Biochemist: How does an antibody grip a patch made mostly of loops, where oily side chains lie among acidic and polar ones? It has to cover the former without stranding the latter away from water. The target is the Rep endonuclease domain of replication-associated protein A from Wheat dwarf virus, a CRESS-DNA virus.

The target sequence: RVYSKYLFLTYPECTLEPQYALDSLRTLLNKYEPLYIAAVRELHEDGSPHLHVLVQNKLRASITNPNALNLRMDTSPFSIFHPNIQAAKDCNQVRDYITKEVDSDVNTAEWGTF

The starting antibody Fv, heavy and light: VH: QVQLQESGPGLVKPSETLSLTCTVSGFSVSKYHWHWVRQAPGKGLEWLGVINNKGETAYNTPFTSRLTISVDTSKNQFSLKLSSVTAADTAVYYCAREDDYILDHWGQGTLVTVSS VL: EIVLTQSPDFQSVTPKEKVTITCRASQSVYRYLHWYQQKPDQSPKLLIKHASKLVSGIPSRFSGSGSGTDFTLTINSLEAEDAATYYCQQSHGSPWTFGQGTKLEIK

Co-folded model of the target and the binder:
């Protein structure tokens, strides 16, 4: 259960393009009126791809369903990517964390004003 | 080294069922998504469908009533069945492996002719 | 269904020249656009993945660019062995679709 304007999402083993994930999350979180989203794809320490997302909303999000922010490609029956959902306690630290290991612009997508 | 090899009858009568098997070597069939693609003589490529690593399928719209894709993990194979075939189903049939939303390995293809 | 339209359908080209093939999608496919080469009586061979990433083992004269709806495959100094049919393919939307193909011949 998460109750916050600020979300930090981690999708393990996720190869979705950051811009596609960003667009999908804008839709899923629309009722909370997102103001800023950053989506970053990187290799984890074990070499597996991870997708990290920071969301700042105008309204406080109340996430009680652990599957509420699952992502999938529009091609069924492909994999469903399930995130770890956390409240972001320090959005500056989260943003710095997720952007410091990006090796190319194709692995980053941003929307809105931080 | 990943290798894919299609097998099955090269000739099928109209109204019968076309049945093909793709034998996978080098990797476990349970770790990837598997596709069938066909190409009529002199024509382009046509995607038929996919089976994922959990046995779930998706088929191209014209084939939803006739196509079945299945997996046999004990034999490391996946299969295609296309029912009620006509001459329009004459094509080279390819099996392919999907990794990261791309078809990175293809079988050599097998020609199936639908004729009386 | 996402339609991919290639241009040109056919091109006859002199060796060493630069060749450009375009692929236009009827709606955004982001970077889920891939290019294949198919020679007569052979299976398709992946050249470019995710719009612009060259596949290991493919000569560096091949390159890809674009995102969204407009994509380009470039062959920089064509060689005789590049005579083939080239297909773009999208994996963003179901069903997966291919372009109609571009046949390259050597003059």
């Amino acid at each position: 259960r998460v109750y916050s304007k600020y979300l930090f999402l981690t999708y393990p083993e996720c190869t979705l393009e950051p811009q596609y994930a960003l667009d999908s999350l804008r839709t899923l979180l629309n009722k909370y009126e997102p103001l800023y989203i950053a989506a970053v794809r990187e290799l984890h320490e074990d070499g597996s791809p991870h997708l990290h997302v920071l969301v700042q909303n105008k309204l406080r999000a109340s996430i009680t369903n652990p599957n509420a922010l699952n992502l999938r490609m529009d091609t069924s029956p492909f994999s469903i990517f399930h995130p770890n959902i956390q409240a972001a306690k320090d959005c500056n630290q989260v943003r710095d964390y997720i952007t410091k290991e990006v090796d190319s612009d194709v692995n980053t997508a941003e929307w809105g004003t931080f | 080294q990943v290798q894919l090899q299609e097998s099955g009858p090269g000739l099928v009568k109209p109204s019968e069922t076309l049945s093909l098997t793709c034998t996978v070597s080098g990797f476990s069939v349970s770790k990837y998504h598997w596709h069938w693609v066909r190409q009529a003589p002199g024509k382009g490529l046509e995607w038929l469908g996919v089976i994922n690593n959990k046995g779930e399928t998706a088929y191209n719209t014209p084939f939803t009533s006739r196509l079945t894709i299945s997996v046999d993990t004990s034999k490391n194979q996946f299969s295609l069945k296309l029912s009620s075939v006509t001459a329009a189903d004459t094509a080279v049939y390819y099996c392919a492996r999907e990794d990261d939303y791309i078809l990175d390995h293809w079988g050599q293809g097998t020609l199936v002719t639908v004729s009386s | 269904e996402i339609v991919l339209t290639q241009s040109p359908d056919f091109q006859s080209v002199t060796p060493k020249e630069k060749v450009t093939i375009t692929c236009r999608a009827s709606q955004s496919v982001y970077r889920y656009l891939h290019w294949y080469q198919q020679k007569p009586d052979q299976s398709p061979k992946l050249l470019i993945k995710h719009a612009s990433k060259l596949v290991s083992g493919i000569p560096s004269r091949f390159s890809g660019s674009g995102s969204g709806t407009d994509f380009t495959l470039t062959i920089n100094s064509l060689e005789a062995e590049d005579a083939a049919t080239y297909y773009c393919q999208q994996s963003h939307g179901s069903p997966w679709t291919f372009g109609q193909g571009t046949k390259l011949e050597i003059k």

Structural biologist: All structures and binding effects here are computed estimates, and none has been tested by experiment. Numbering runs sequentially along each chain, without an antibody scheme. The starting design has no reliable placement on the target.

Biochemist: The first round makes heavy V50→Y and heavy Y101→I. What happens?

Structural biologist: The pair is predicted to diminish binding. It adds a ring to CDR-H2 and removes one from CDR-H3, but neither version docks convincingly, so contacts cannot explain the loss.

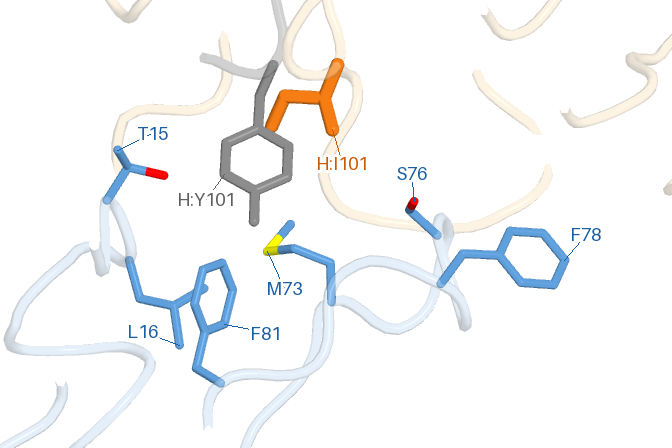
Heavy Y101→I with target T15, L16, M73 and F81, showing the old side chain in gray, the new in orange and target residues in blue. Dashes in these pictures mark polar contacts in a single prediction; a bond that most other predictions lack is treated as absent in the text.

Biochemist: Back on the starting design, what about heavy A58→L with light S94→L?

Structural biologist: That is probably inferior by the score, and the start stays. Both leucines add oily bulk, in CDR-H2 and CDR-L3, without producing a credible binding mode.

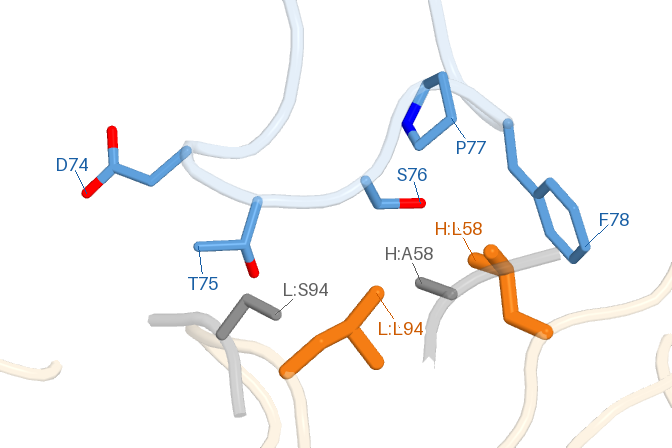
Light S94→L and heavy A58→L beside target D74 through F78.

Biochemist: And heavy H33→Y, heavy I102→V and light H92→L together?

Structural biologist: They are predicted to boost binding, giving a new best design so far. A defined complex emerges, with heavy Y33 in CDR-H1 against target F78 and light L92 in CDR-L3 against target Y20. Heavy V102 has no consistent contact. Those aromatic target residues may prefer the new neighbors to polar histidines, though this round isolates no single change.

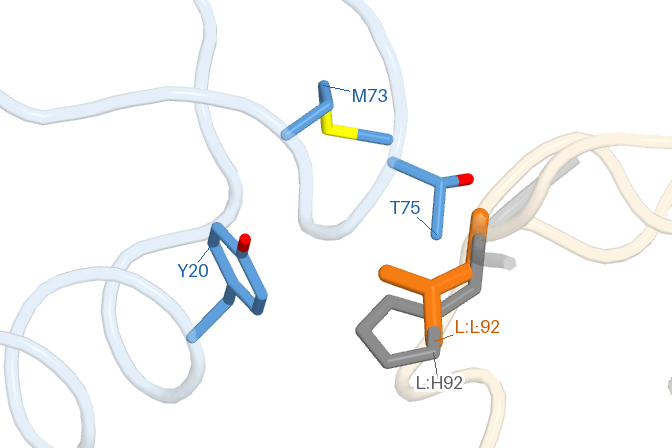
Light H92→L with target Y20, M73 and T75.

Biochemist: Keeping those three, what does heavy E56→Q do?

Structural biologist: It is computed to be neutral and is not kept. This CDR-H2 residue loses its charge and trades contact with target F78 for P77. Light S94 also gains a hydrogen bond between its backbone and that of target D74, for no net benefit.

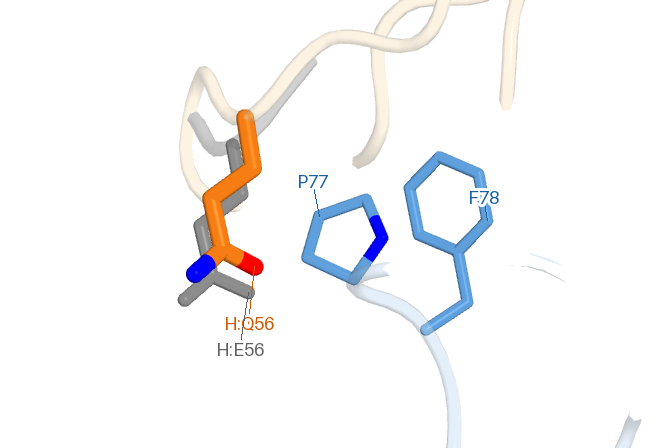
Heavy E56→Q beside target P77 and F78.

Biochemist: How about heavy V102→D with light R31→M?

Structural biologist: That design is predicted to bind far more weakly. Light R31 in CDR-L1 lies against target E17 and V106 beforehand; afterward there is no dependable complex. Removing a positive charge and adding a negative one could suit this acidic patch poorly, but the two effects are entangled.

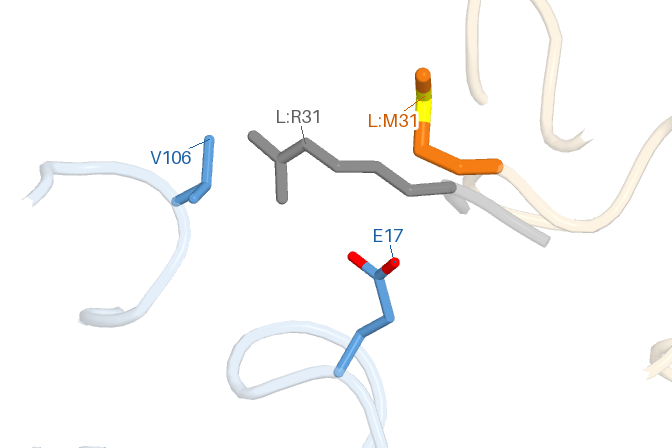
Light R31→M with target E17 and V106.

Biochemist: What comes of heavy V50→I, heavy Y101→L and light Y32→H?

Structural biologist: The set is computed to be highly unfavorable. In the best design so far, heavy V50 meets target F78 and heavy Y101 meets target M73. Light Y32 in CDR-L1 covers target E17 and M73 while hydrogen-bonding to the E17 backbone. With all three altered, the antibody's placement becomes uncertain, perhaps because several supports go at once.

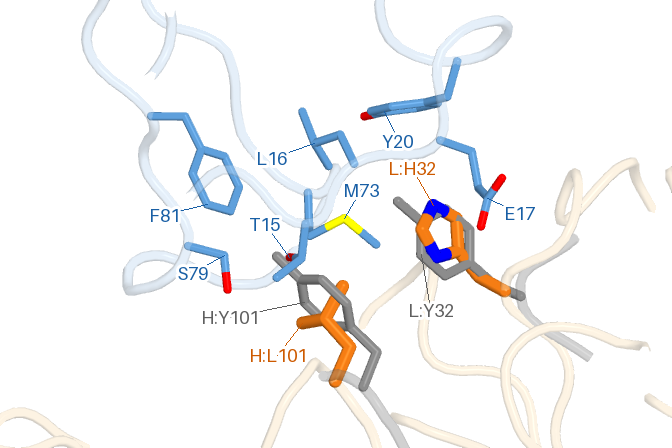
Light Y32→H and heavy Y101→L with target L16, E17, Y20, M73 and F81.

Biochemist: Suppose heavy E56→Q comes with heavy A58→K?

Structural biologist: Together they are predicted to be helpful, and both carry forward. Heavy Q56 touches target F78, as the glutamate does. Heavy A58 also touches F78, whereas the lysine lies along target P77 and reaches D74, forming a salt bridge and a hydrogen bond to its backbone. Since Q56 alone is neutral, I infer that the lysine supplies the gain, possibly with help from losing the nearby negative charge.

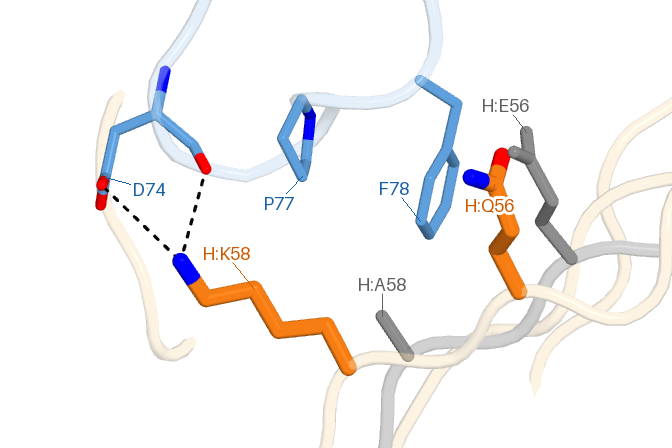
Heavy A58→K and E56→Q with target D74, P77 and F78.

Biochemist: On that background, what about light L92→H alone?

Structural biologist: It is predicted to diminish binding sharply, so leucine stays. Leucine contacts target Y20 and M73; histidine keeps Y20 and gains a backbone hydrogen bond to T75. Elsewhere, heavy K58 gains target F78, but light R31 loses target V106 and light K53 approaches the like-charged target R41. Histidine's polar ring may fit badly here and disturb other parts of the interface.

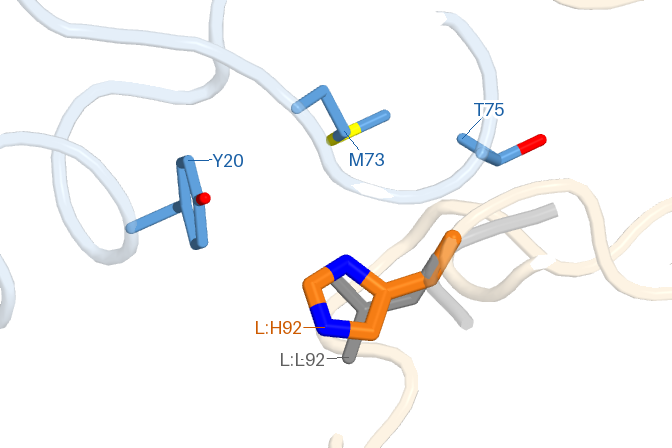
Light L92→H with target Y20, M73 and T75.

Biochemist: Next come heavy Y33→K, K58→A and V102→T.

Structural biologist: The trio is predicted to be harmless, though it is not adopted. Heavy K33 preserves tyrosine's contact with target F78 and hydrogen bond to S79, plausibly because it also has a carbon body and a polar tip. Heavy A58 gives up target D74 and P77 for F78, and heavy T102 finds no regular partner. Heavy Y101 takes over target T15 from heavy D100. Gains and losses may cancel.

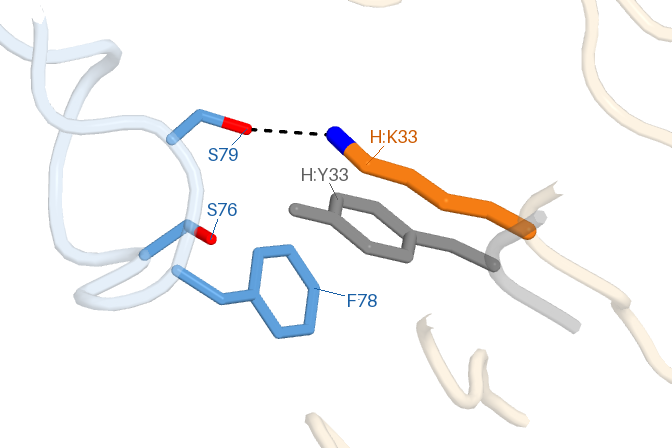
Heavy Y33→K with target S76, F78 and S79.

Biochemist: What does heavy N53→H do?

Structural biologist: That design is predicted to bind more tightly and becomes the best design so far. Neither side chain at this CDR-H2 position touches the target consistently, so the contacts leave the gain unexplained.

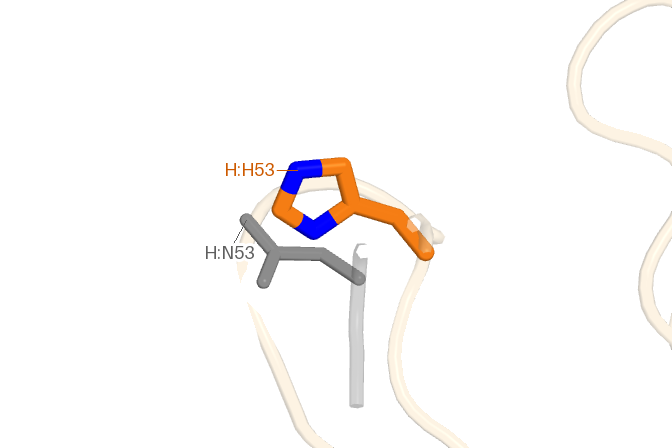
Heavy N53→H, with no target residue near enough to draw.

Biochemist: With heavy H53 in place, how do heavy K58→A, heavy Y101→F and light K53→R fare?

Structural biologist: They are about level by the score, and none is kept. Heavy F101 extends tyrosine's contact with target M73 to L16 and F81, an oily group suited to a plain ring. Heavy A58 keeps target P77 but loses the D74 backbone bond, and light R53, like the lysine, has no lasting contact. A hydrogen bond to target T75 moves from the backbone of light S91 to that of light S94.

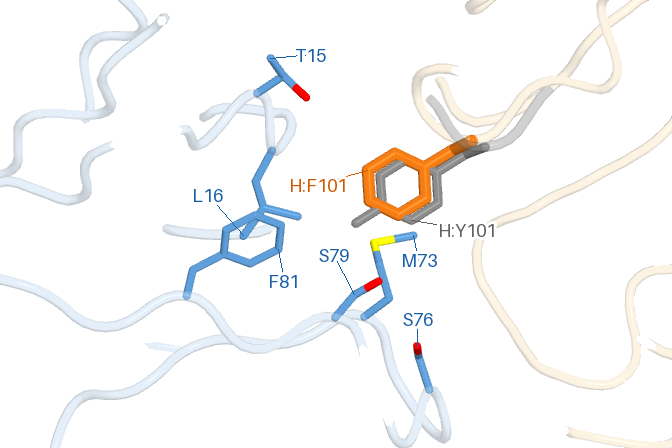
Heavy Y101→F with target T15, L16, M73 and F81.

Biochemist: And heavy N52→V?

Structural biologist: Predicted binding is essentially unchanged, so asparagine remains. Either residue rests on target F78, and heavy Y33 picks up extra contacts with target S76 and S79. The amide at this CDR-H2 position seems dispensable.

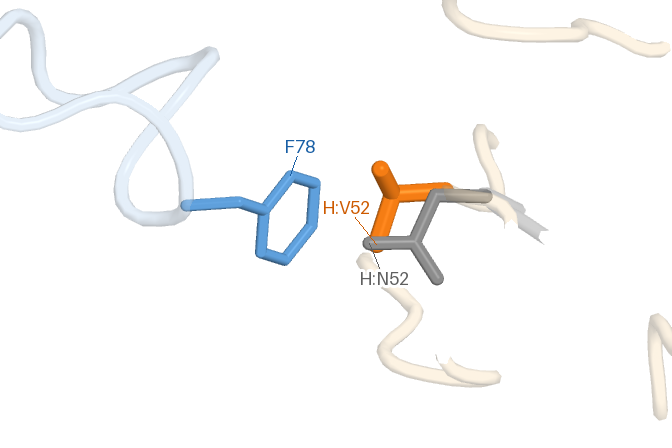
Heavy N52→V beside target F78.

Biochemist: What if heavy N52→V joins heavy Q56→L and light Y32→I?

Structural biologist: That is predicted to be very harmful. Beforehand, both heavy residues contact target F78, and light Y32 spans target E17, Y20 and M73; afterward no trustworthy arrangement emerges. The valine is tolerated alone, so suspicion falls on the other changes. Isoleucine, in particular, cannot supply tyrosine's hydrogen bond to the E17 backbone.

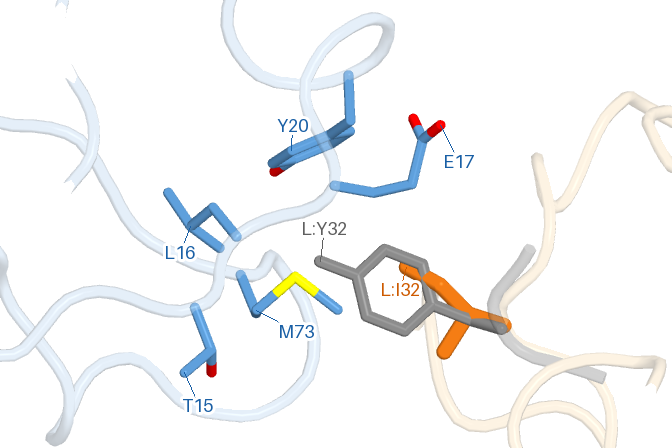
Light Y32→I with target T15, L16, E17, Y20 and M73.

Biochemist: How does light L92→A turn out?

Structural biologist: It is predicted to be harmless but no improvement, and leucine is retained. Alanine loses target Y20 and only grazes M73 and T75. That suggests the earlier penalty comes from introducing histidine more than from losing leucine's bulk.

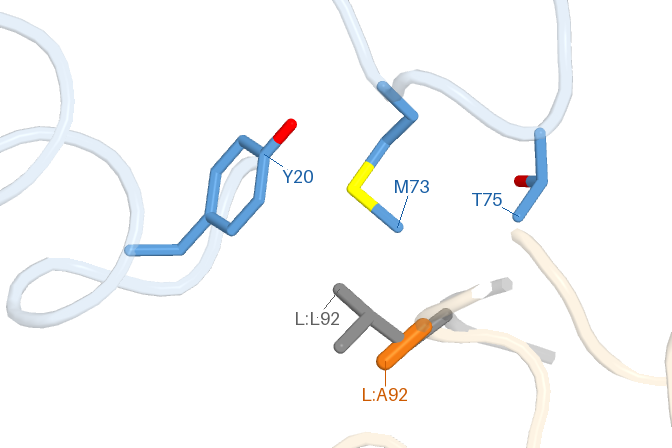
Light L92→A with target Y20, M73 and T75.

Biochemist: What about heavy Q56→E with heavy K58→A?

Structural biologist: This double reversion is computed to be unfavorable. Contacts with target F78 and P77 survive, but the bond to the D74 backbone goes, as does light S91's backbone bond to target T75. Heavy A58 is tolerated in other combinations, so the cost may lie in removing lysine while restoring an acid near an acidic loop.

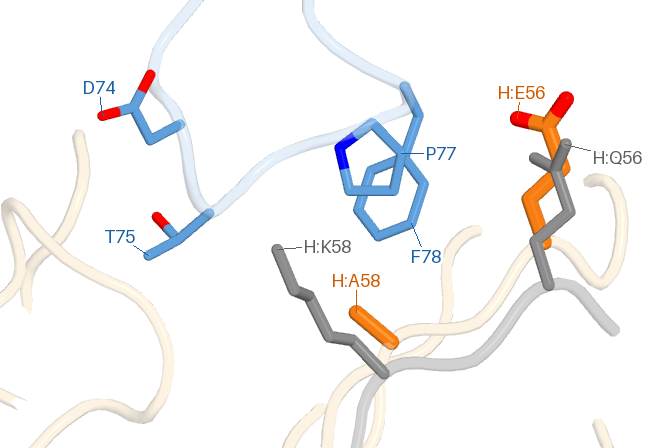
Heavy K58→A and Q56→E with target D74, T75, P77 and F78.

Biochemist: And light R31→F by itself?

Structural biologist: It is far inferior by the score. Phenylalanine still contacts target E17 and V106, and its backbone even gains a hydrogen bond to E17. Heavy Y33 and V50 gain contact with target P77, while heavy D100 loses its hydrogen bond to target T15. Extra packing apparently cannot replace arginine's long, charged side chain beside E17.

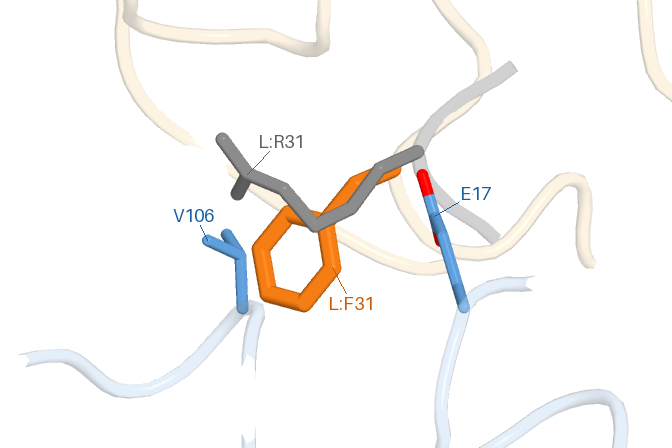
Light R31→F with target E17 and V106.

Biochemist: What happens when light R31→F is paired with heavy K58→L?

Structural biologist: The pair is predicted to diminish binding greatly. No clear docking remains. Leucine cannot make lysine's hydrogen bond to the target D74 backbone, but the phenylalanine is already costly alone, so leucine's share is unknown.

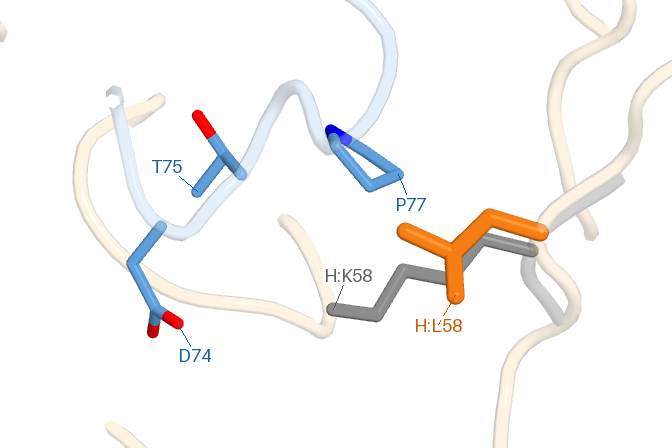
Heavy K58→L with target D74, T75 and P77.

Biochemist: Now take heavy Y33→H, heavy D104→Y and light R31→K.

Structural biologist: This version is predicted to bind much more weakly. Heavy H33 keeps target F78 but loses the S79 hydrogen bond, and light K31 keeps target E17 but loses V106. Heavy position 104 has no steady partner either way. The hydrogen bonds from heavy K58 to target D74 and heavy D100 to target T15 also vanish. Shorter reach at heavy 33 and light 31 may matter, though the blame cannot be divided.

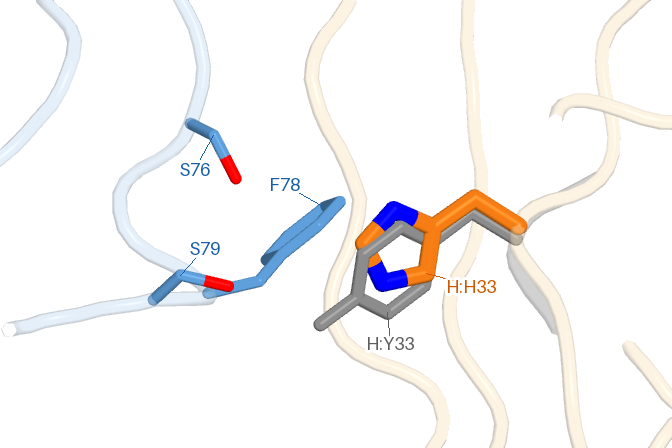
Heavy Y33→H with target S76, F78 and S79.

Biochemist: What does light Y32→L do alone?

Structural biologist: It is computed to be strongly unfavorable. Leucine retains target M73 but loses Y20 and E17, including the backbone hydrogen bond. The antibody shifts: heavy Y33 and H35 gain contacts at target S76, while heavy Q56 leaves target F78 and heavy K58 and D100 lose their hydrogen bonds. I infer that tyrosine's ring and hydroxyl help position the whole interface.

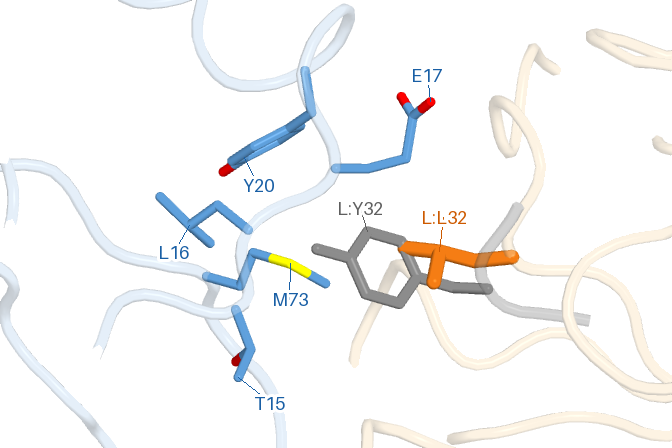
Light Y32→L with target T15, L16, E17, Y20 and M73.

Biochemist: Which design is best overall?

Structural biologist: The one from round ten, carrying heavy H33→Y, N53→H, E56→Q, A58→K and I102→V, plus light H92→L. It is predicted to bind far more tightly than the start, with moderate confidence in the modeled interface.

Its sequences: VH: QVQLQESGPGLVKPSETLSLTCTVSGFSVSKYYWHWVRQAPGKGLEWLGVINHKGQTKYNTPFTSRLTISVDTSKNQFSLKLSSVTAADTAVYYCAREDDYVLDHWGQGTLVTVSS VL: EIVLTQSPDFQSVTPKEKVTITCRASQSVYRYLHWYQQKPDQSPKLLIKHASKLVSGIPSRFSGSGSGTDFTLTINSLEAEDAATYYCQQSLGSPWTFGQGTKLEIK

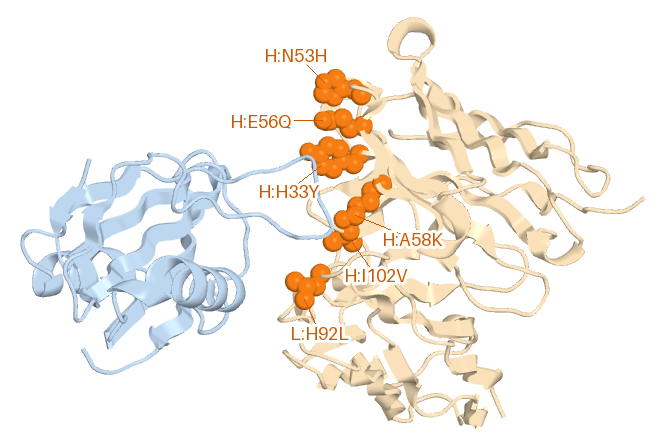
The whole final complex, with the target pale blue, the binder pale orange and side chains that differ from the start as orange spheres.

Biochemist: So what does this target want from a binder?

Structural biologist: On the light chain, the predictions most clearly favor tyrosine at 32, bonding to the target E17 backbone while covering Y20 and M73, and arginine at 31 beside target E17 and V106. Light 92 suits a nonpolar residue, either leucine or alanine. Light Y30 meets the target helix at Q19, Y20 and D23, and light S91, S94 and W96 surround target T75, though no round isolates their roles.

On the heavy chain, Y33, V50, N52 and Q56 gather around target F78, and the predictions favor a residue at 33 that also hydrogen-bonds to target S79. They favor neutral Q56 paired with K58 reaching target D74, and H53 for reasons the contacts do not reveal. Heavy D100 bonds to target T15, and either tyrosine or phenylalanine at heavy 101 appears able to cover target M73.

The predictions argue against histidine at light 92, phenylalanine at light 31, replacing the tyrosine at light 32, and combinations that remove a positive charge while adding an acid against this already acidic surface.